# Reading a nanobody interface on a bacterial response regulator domain

The nanobody covers a largely helical surface of its target, a bacterial response regulatory domain-containing protein. One helix displays tryptophan, methionine and leucine side chains, while another helix and nearby loops add a mix of nonpolar and charged groups.

Target sequence: MTTALIVEDSLTDRNLLTSYLQKAGMTVKTAQSCEEALNIIQQMSLDVVFLDVVLPGQSGFEFCRDLKTNEDTRAIPIIICSTKDTEADKLWGSMLGADAYLTKPVDQQLLTQTVEQLIP

Starting nanobody: EVQLLESGGGEVQPGGSLRLSCAASGFTFSKYFMSWYRQAPGKQREWVSIINDLGKTKYAESVKGRFTISRDNAKNTLYLQMSSLRAEDTAVYYCARYEYDKDSPDYGRSIYWGQGTLVTVKP

This is the structural model for those sequences.
């Protein structure tokens, strides 16, 4: 059983990602902020986190760094999903520890390929 | 006050090697991502390499296999070991510190620059 967490405050984007991941056979949980996401992470095992950068409160970049520097969470694969699409943004995400970076609008084929490479 | 002071530039023949250093002060060096950029005459400044606070590195495709970035957190010093130098590597090389400002919509794009050190690869 593969479980994904989507951290995204946009209903449209959450629904799109949820649909793609469910079609890929995954159980999906959602959060609308990093605080809500952290609560879920502390209560259950997750196989992957999809993380938007622009969120209410703490940014997704900062949250990614927090998760990757904590021994309890650093093993969880993190895929950043964001409208921020410059090479500088992608480099920054990678250096903060993100395992992949998908730009919006999210391509279903690329998302599936990315998940398959990160979650054997 | 943040200061980044590059050194080690000079003239070198094609195929030669140089080691650049960047002495950092005025901030907690070990907590910051550091990088090298370069600017050839008449061209825009371009990214060369980056090293994060945990020692992970990345390189521009044009320098992969020839340049090595490293850091010594005890000495607050960033390094760039350059080898197999080519004429197109001629540029002013800049040490840079990435700034993190969580209140900015452009997270991770604030860069603090050093003064630069000139590398000239002679024919």
């Amino acid at each position: 059983m593969t479980t994904a967490l989507i951290v995204e405050d946009s209903l449209t984007d959450r629904n799109l990602l949820t649909s793609y991941l469910q079609k890929a056979g995954m159980t999906v949980k959602t959060a609308q902020s990093c605080e809500e996401a952290l609560n879920i992470i502390q209560q259950m095992s997750l196989d992957v986190v999809f993380l938007d950068v622009v969120l209410p409160g703490q940014s997704g970049f900062e949250f990614c760094r927090d998760l990757k520097t904590n021994e309890d969470t650093r093993a969880i694969p993190i895929i950043i999903c964001s409208t921020k699409d410059t090479e500088a943004d992608k480099l920054w995400g990678s250096m903060l520890g993100a395992d992949a970076y998908l730009t919006k609008p999210v391509d279903q084929q690329l998302l599936t390929q990315t998940v398959e490479q990160l979650i054997p | 006050e943040v200061q980044l002071l590059e050194s080690g530039g000079g003239e070198v023949q094609p195929g030669g090697s140089l080691r650049l250093s960047c002495a950092a002060s005025g901030f907690t060096f070990s907590k910051y991502f550091m990088s090298w950029y370069r600017q050839a005459p008449g061209k825009q400044r371009e990214w060369v390499s980056i090293i994060n606070d945990l020692g992970k590195t990345k390189y521009a495709e044009s320098v992969k296999g020839r340049f090595t970035i490293s850091r010594d957190n005890a000495k607050n010093t960033l390094y760039l070991q350059m080898s197999s130098l080519r004429a197109e590597d001629t540029a002013v090389y800049y040490c840079a510190r990435y700034e993190y400002d969580k209140d900015s919509p452009d997270y991770g794009r604030s860069i603090y620059w050093g003064q630069g050190t000139l590398v000239t690869v002679k024919p």

All structures and outcomes here come from computational prediction, and none has been confirmed by experiment. Numbering runs sequentially along each chain, not by an antibody scheme.

At the start, binder Phe33, Trp47, Ile50 and Tyr98 cover the helical patch of target Leu91, Trp92, Met95 and Leu96. Each candidate is compared with the parent, the best design up to that point.

## 1. K56Y

What happens when K56Y puts an aromatic ring in place of a CDR2 lysine?

Result: The substitution is predicted to weaken binding, so the parent stays. Binder Lys56 only grazes target Met95, yet with tyrosine no reliable complex emerges. So faint a contact does not explain the loss.

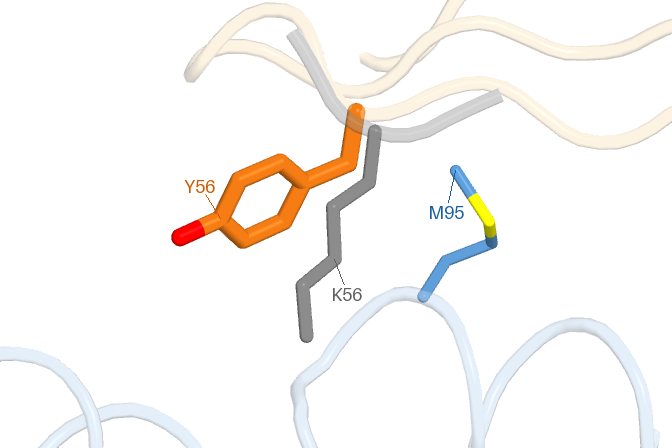
K56Y beside target Met95, with the old side chain gray, the new one orange and the target blue. Throughout, dashed lines are the polar contacts of just the one model drawn; a bond that most other predictions lack is treated as absent in the text.

## 2. N52D

Does it matter if N52D turns a CDR2 amide into an acid of similar shape?

Result: Binding is predicted to weaken, and the parent is kept. Binder Asn52 rests against target Met95 and hydrogen-bonds to its backbone, whereas the aspartate candidate cannot be placed with confidence. Aspartate lacks the amide's hydrogen-bond donor, which may be what this backbone needs.

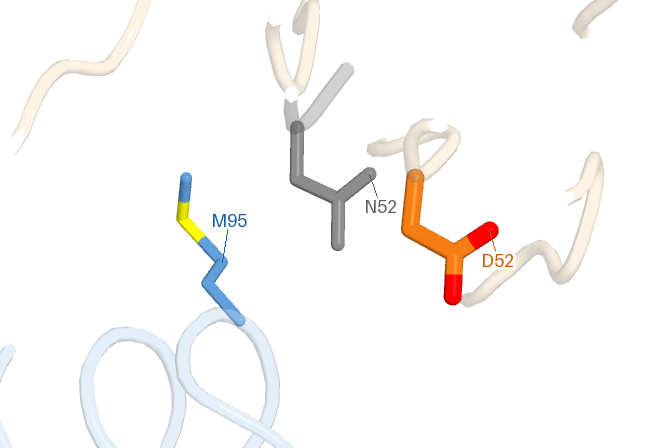
N52D beside target Met95.

## 3. F33I

How does the interface take F33I, which trades a CDR1 ring for a smaller, branched side chain?

Result: F33I is predicted to strengthen binding greatly, and this candidate becomes the parent. Binder Ile33 keeps the phenylalanine's contacts with target Trp92 and Met95 but not Leu96.

The benefit may come from adjustments in CDR3. Binder Tyr100 leaves target Glu62 to hydrogen-bond with target Arg65, binder Lys102 forms a salt bridge with that glutamate, and the backbone of binder Pro105 bonds to target Ser59.

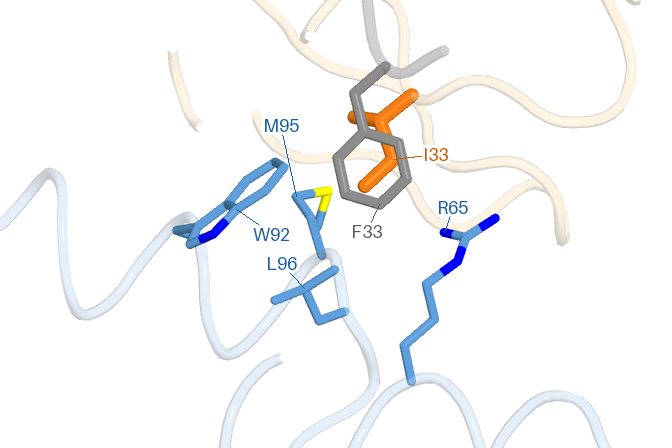
F33I with target Arg65, Trp92, Met95 and Leu96.

## 4. Y100L

What follows when Y100L replaces a CDR3 tyrosine with leucine?

Result: Predicted binding is essentially unchanged, and the parent keeps tyrosine. Binder Leu100 still lies against target Arg65 and Trp92, though the hydrogen bond to the arginine is gone. In this parent, packing here seems to matter more than that bond.

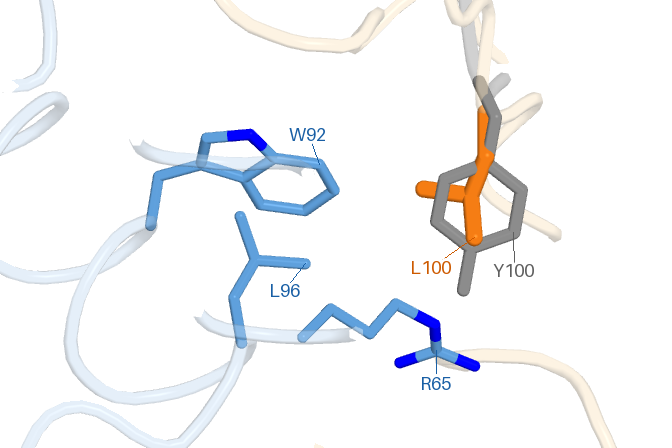
Y100L with target Arg65, Trp92 and Leu96.

## 5. L54E

What does L54E do by making a nonpolar CDR2 position acidic?

Result: A large weakening of binding is predicted, so leucine stays. Binder Leu54 only brushes target Lys68. Glutamate might seem a natural partner for lysine, but the candidate yields no dependable pose, and the contacts leave the reason open.

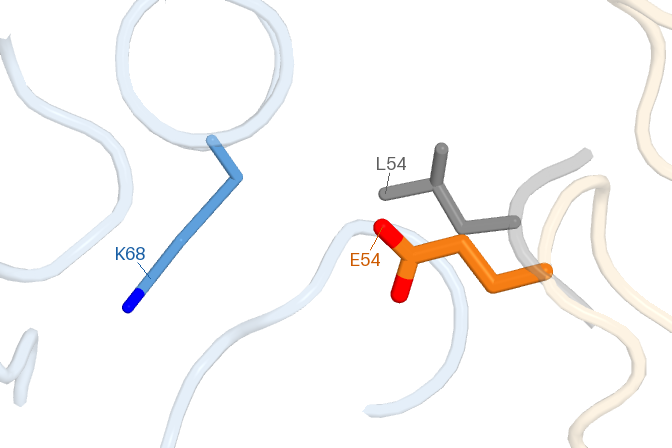
L54E near target Lys68.

## 6. Y107P

How does CDR3 respond to Y107P, a swap of tyrosine for proline?

Result: This candidate is predicted to weaken binding sharply and is set aside. Binder Tyr107 sits against target Phe61, Glu62, Arg65 and Leu96, while proline offers only a backbone hydrogen bond to target Trp92. Binder Tyr100 and Pro105 lose contacts too, suggesting that removing the aromatic ring and constraining the backbone disturbs the wider loop.

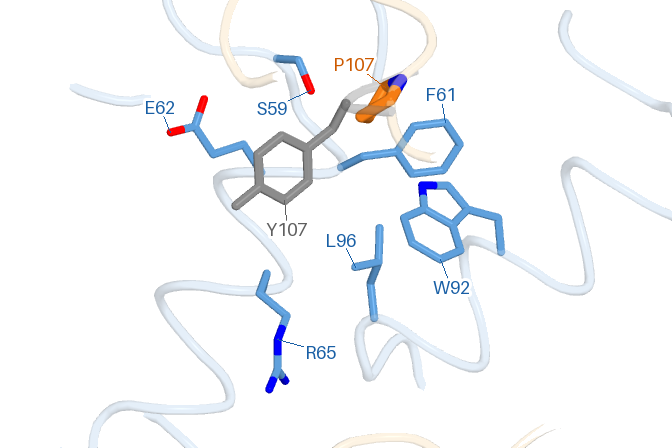
Y107P among target Ser59, Phe61, Glu62, Arg65, Trp92 and Leu96.

## 7. Y107S

And what of Y107S, with a small polar residue at the same position?

Result: Serine is predicted to weaken binding, and tyrosine remains. Binder Ser107 touches target Phe61 and bonds through its backbone to target Trp92, but gives up the ring's other contacts. Neighboring binder Pro105 and Asp106 also lose interactions. Since serine lacks proline's rigidity, the missing ring probably contributes to both outcomes.

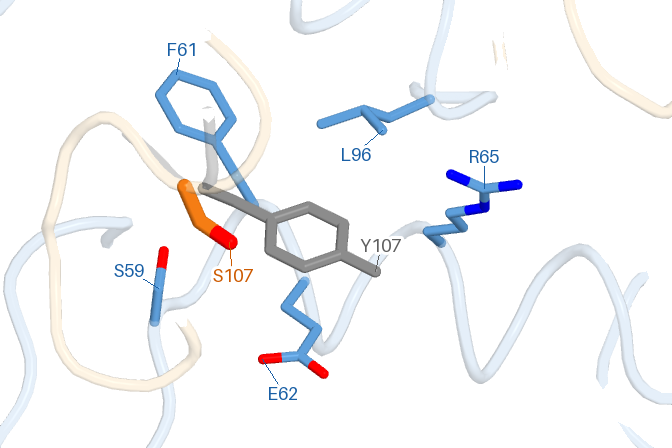
Y107S among target Ser59, Phe61, Glu62, Arg65 and Leu96.

## 8. G108E+R109I

What happens when G108E+R109I adds an acid to CDR3 and replaces the adjacent arginine with isoleucine?

Result: Together they are predicted to strengthen binding, and both are carried forward. Binder Arg109 packs against target Asp89 and Trp92, forms a salt bridge with that aspartate and bonds to the backbone of target Ala88. Isoleucine trades the polar links for packing across target Phe61, Ala88, Asp89 and Trp92. Binder position 108 stays marginal, skimming target Trp92 as glycine and Lys84 as glutamate.

The pose shifts, and binder Tyr98 gains contact with target Ala88 and Leu91. A better nonpolar fit is plausible, but neither substitution can take the credit alone.

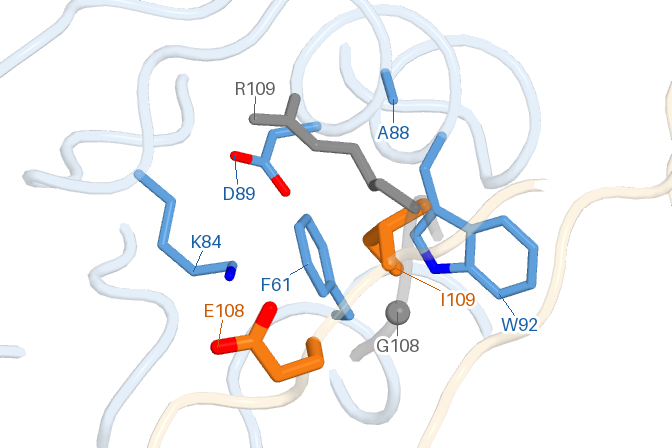
G108E+R109I, with the old binder laid onto the new pose, beside target Phe61, Lys84, Ala88, Asp89 and Trp92.

## 9. Y107P

How does Y107P fare in the shifted pose?

Result: Weaker binding is predicted, and the parent stands. Binder Tyr107 now lies on target loop residues Val53, Val54 and Ser59 and hydrogen-bonds to the backbone of target Gly57. Proline keeps a backbone bond to target Lys84 and touches target Val53, Ser59 and Phe61, but misses Val54 and Gly57. Tyrosine's reach appears useful in either pose.

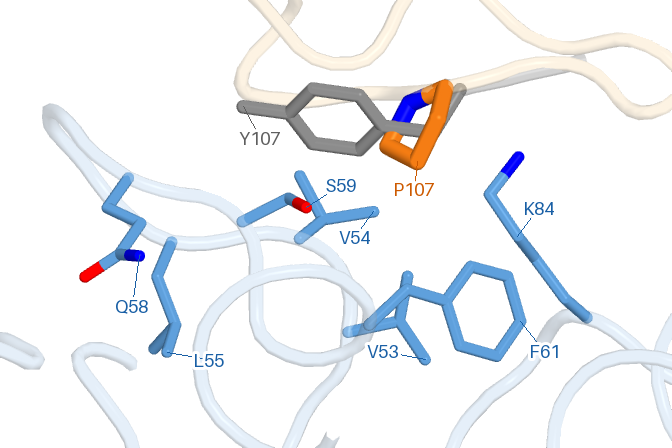
Y107P with target Val53, Val54, Ser59, Phe61 and Lys84.

## 10. I50F

What is the effect of enlarging a nonpolar CDR2 residue through I50F?

Result: The ring is predicted to weaken binding severely, so isoleucine is retained. Binder Phe50 keeps isoleucine's contacts with target Leu91 and Met95 and adds Ser94. However, binder Asn52 and Lys56 no longer pack against that methionine, and binder Tyr98 moves toward it from target Ala88. The extra bulk may displace well-seated neighbors.

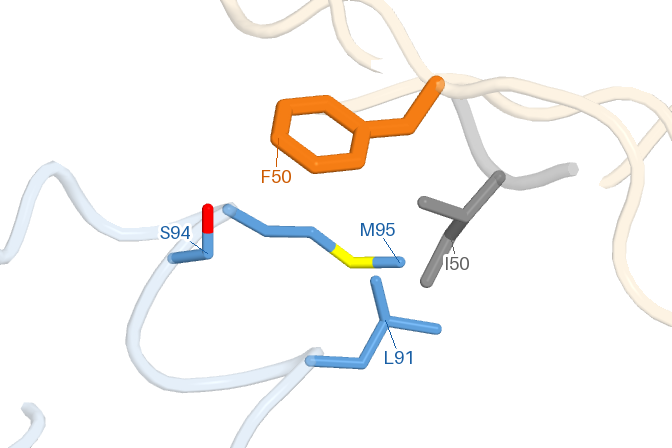
I50F with target Leu91, Ser94 and Met95.

## 11. I33F

What happens if I33F returns phenylalanine to CDR1 in the current parent?

Result: The reversal is predicted to strengthen binding and gives the new parent. Binder Phe33 adds target Leu96 to isoleucine's contacts with target Trp92 and Met95. Binder Tyr100 gains a hydrogen bond to target Glu62, while binder Ile109 leaves target Asp89.

The preference is opposite to that in candidate 3. Only G108E+R109I separates the two comparisons, so the better side chain here seems to depend on how CDR3 sits.

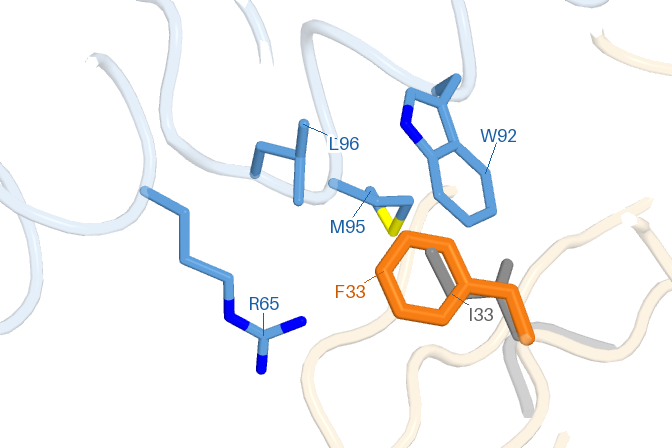
I33F with target Arg65, Trp92, Met95 and Leu96.

## 12. F33R+Y100Q

What comes of F33R+Y100Q, which replaces rings in CDR1 and CDR3 with flexible polar side chains?

Result: Binding is predicted to weaken greatly, and neither substitution is kept. In the parent, binder Phe33 and Tyr100 both lean on target Trp92, and the tyrosine hydrogen-bonds to target Ser59 and Glu62. The candidate has no trustworthy pose. Lost nonpolar cover is a likely cause, though the two effects cannot be separated.

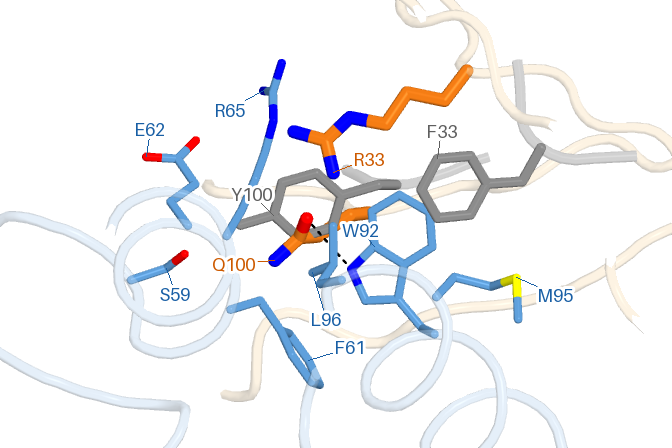
F33R+Y100Q with target Ser59, Phe61, Glu62, Arg65, Trp92, Met95 and Leu96.

## 13. I109K

How does a positive charge in CDR3, introduced by I109K, compare with isoleucine?

Result: The prediction is much weaker binding, so the parent stays. Binder Ile109 nestles against target Phe61, Ala88 and Trp92, whereas lysine finds no lasting contact. Binder Tyr100 also loses its bonds to target Ser59 and Glu62. A charged tip presumably suits this nonpolar patch poorly.

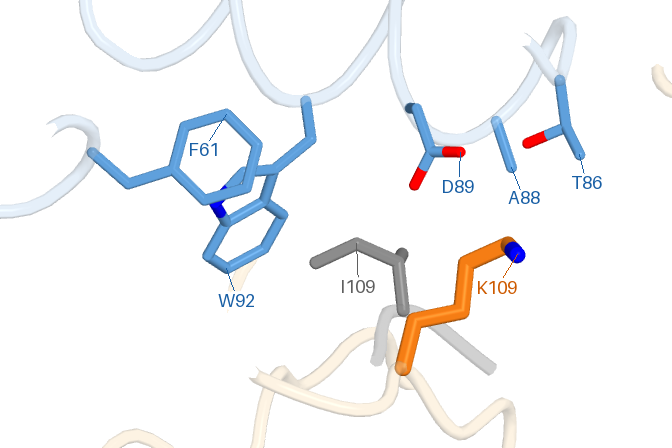
I109K with target Phe61, Thr86, Ala88, Asp89 and Trp92.

## 14. F33W+T57I

What does F33W+T57I bring, with a larger CDR1 ring and a less polar CDR2 residue?

Result: The pair is predicted to weaken binding and is dropped. Binder Trp33 meets target Trp92, Met95 and Leu96, as phenylalanine does, and binder position 57 still only grazes the methionine. Binder Asn52 loses its bond to that methionine's backbone, while binder Lys56 switches to it from the backbone of target Ser94. Either substitution could cause this rearrangement.

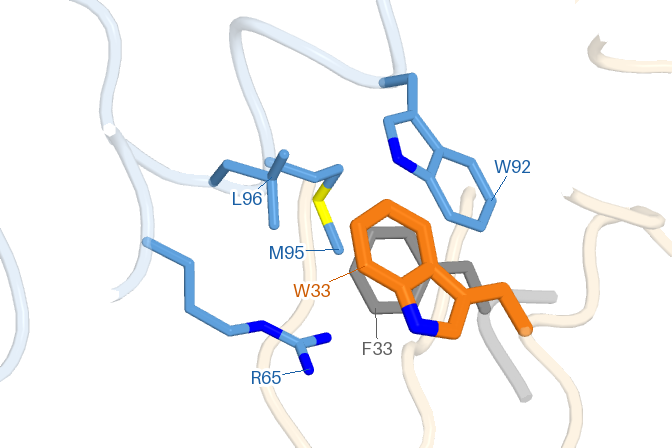
F33W with target Arg65, Trp92, Met95 and Leu96.

## 15. I109F+I111F

What if I109F+I111F makes two CDR3 isoleucines aromatic?

Result: Predicted binding weakens substantially, and both isoleucines stay. Binder Phe109 touches target Ala88, Asp89 and Trp92 but loses Phe61. Binder position 111 goes from brushing target Ala88 to packing against it, and binder Tyr100 stops packing against target Glu62. The rings may fit poorly, but neither is tested alone.

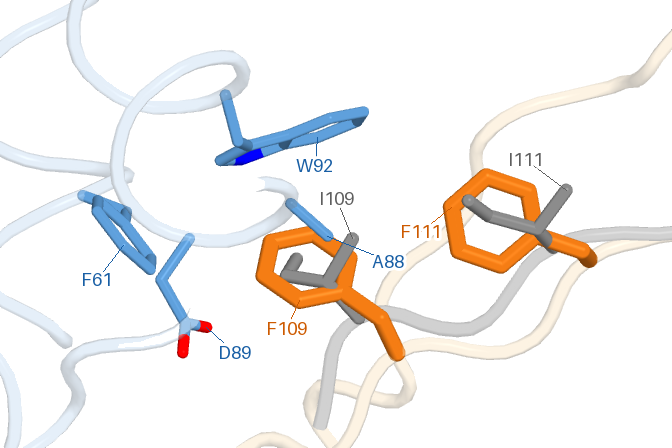
I109F+I111F with target Phe61, Ala88, Asp89 and Trp92.

## 16. I109M

How does I109M perform, keeping this CDR3 position nonpolar but unbranched?

Result: Methionine is predicted to weaken binding, leaving the parent in place. Binder Met109 retains target Ala88 and Trp92 but misses Phe61. Binder Tyr100 moves from target Ser59 and Glu62 toward Lys84 and Asp89. Shape apparently matters here alongside hydrophobicity.

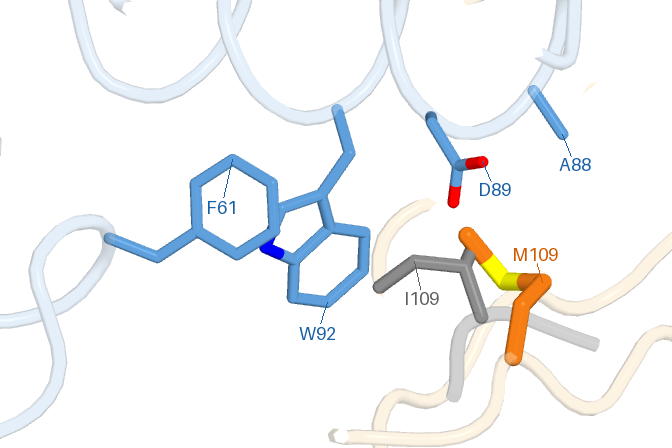
I109M with target Phe61, Ala88, Asp89 and Trp92.

## 17. Y98L+Y107N

What happens when Y98L+Y107N exchanges two CDR3 tyrosines for smaller residues?

Result: This combination is predicted to weaken binding and is not adopted. Binder Leu98 keeps target Trp92 but loses Ala88 and Leu91. Binder Asn107 keeps its backbone bond to target Lys84 but no longer covers target Val53, Val54 and Ser59. Reduced packing at either position could account for the outcome.

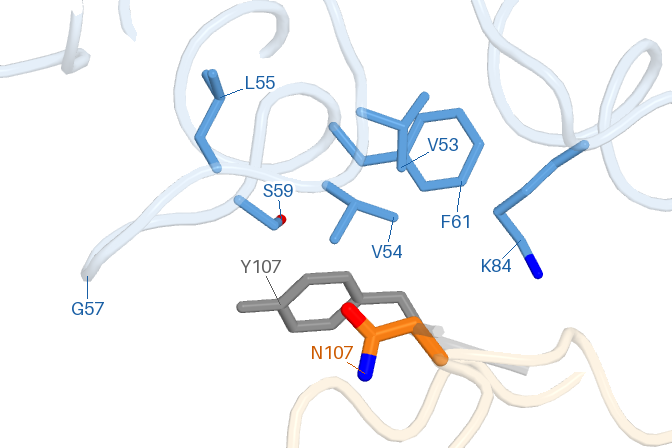
Y107N with target Val53, Val54, Gly57, Ser59, Phe61 and Lys84.

## The overall design and what the target wants

Candidate 11 ranks best and is predicted to bind far more strongly than the start, with a confidently modelled interface. Because binder position 33 returns to phenylalanine, the net change is G108E+R109I.

Final nanobody: EVQLLESGGGEVQPGGSLRLSCAASGFTFSKYFMSWYRQAPGKQREWVSIINDLGKTKYAESVKGRFTISRDNAKNTLYLQMSSLRAEDTAVYYCARYEYDKDSPDYEISIYWGQGTLVTVKP

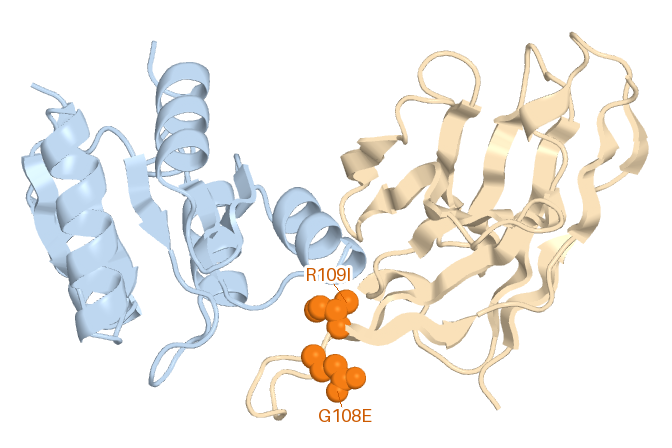
The whole final complex, with the target pale blue, the binder pale orange and the side chains that differ from the start as orange spheres.

The predictions favor closely fitted nonpolar cover over target Leu91, Trp92, Met95 and Leu96, supplied by binder Phe33, Trp47, Ile50 and Tyr98. Binder position 33 suits isoleucine with the starting CDR3 and phenylalanine with the final one. Alongside binder Glu108, position 109 favors branched isoleucine, the only residue tried there that reaches target Phe61. Binder position 107 favors tyrosine in both poses.

Around this core, the favored design keeps binder Asn52 as an amide bonded to the backbone of target Met95 and pairs binder Asp53 with target Arg65. Binder Tyr100 bonds to target Ser59 and Glu62, although leucine does about as well in an earlier parent.

The predictions disfavor phenylalanine at binder position 50, acids at 52 and 54, tyrosine at 56, small residues at 107, and lysine or methionine at 109. They also suggest revisiting earlier choices whenever the pose shifts.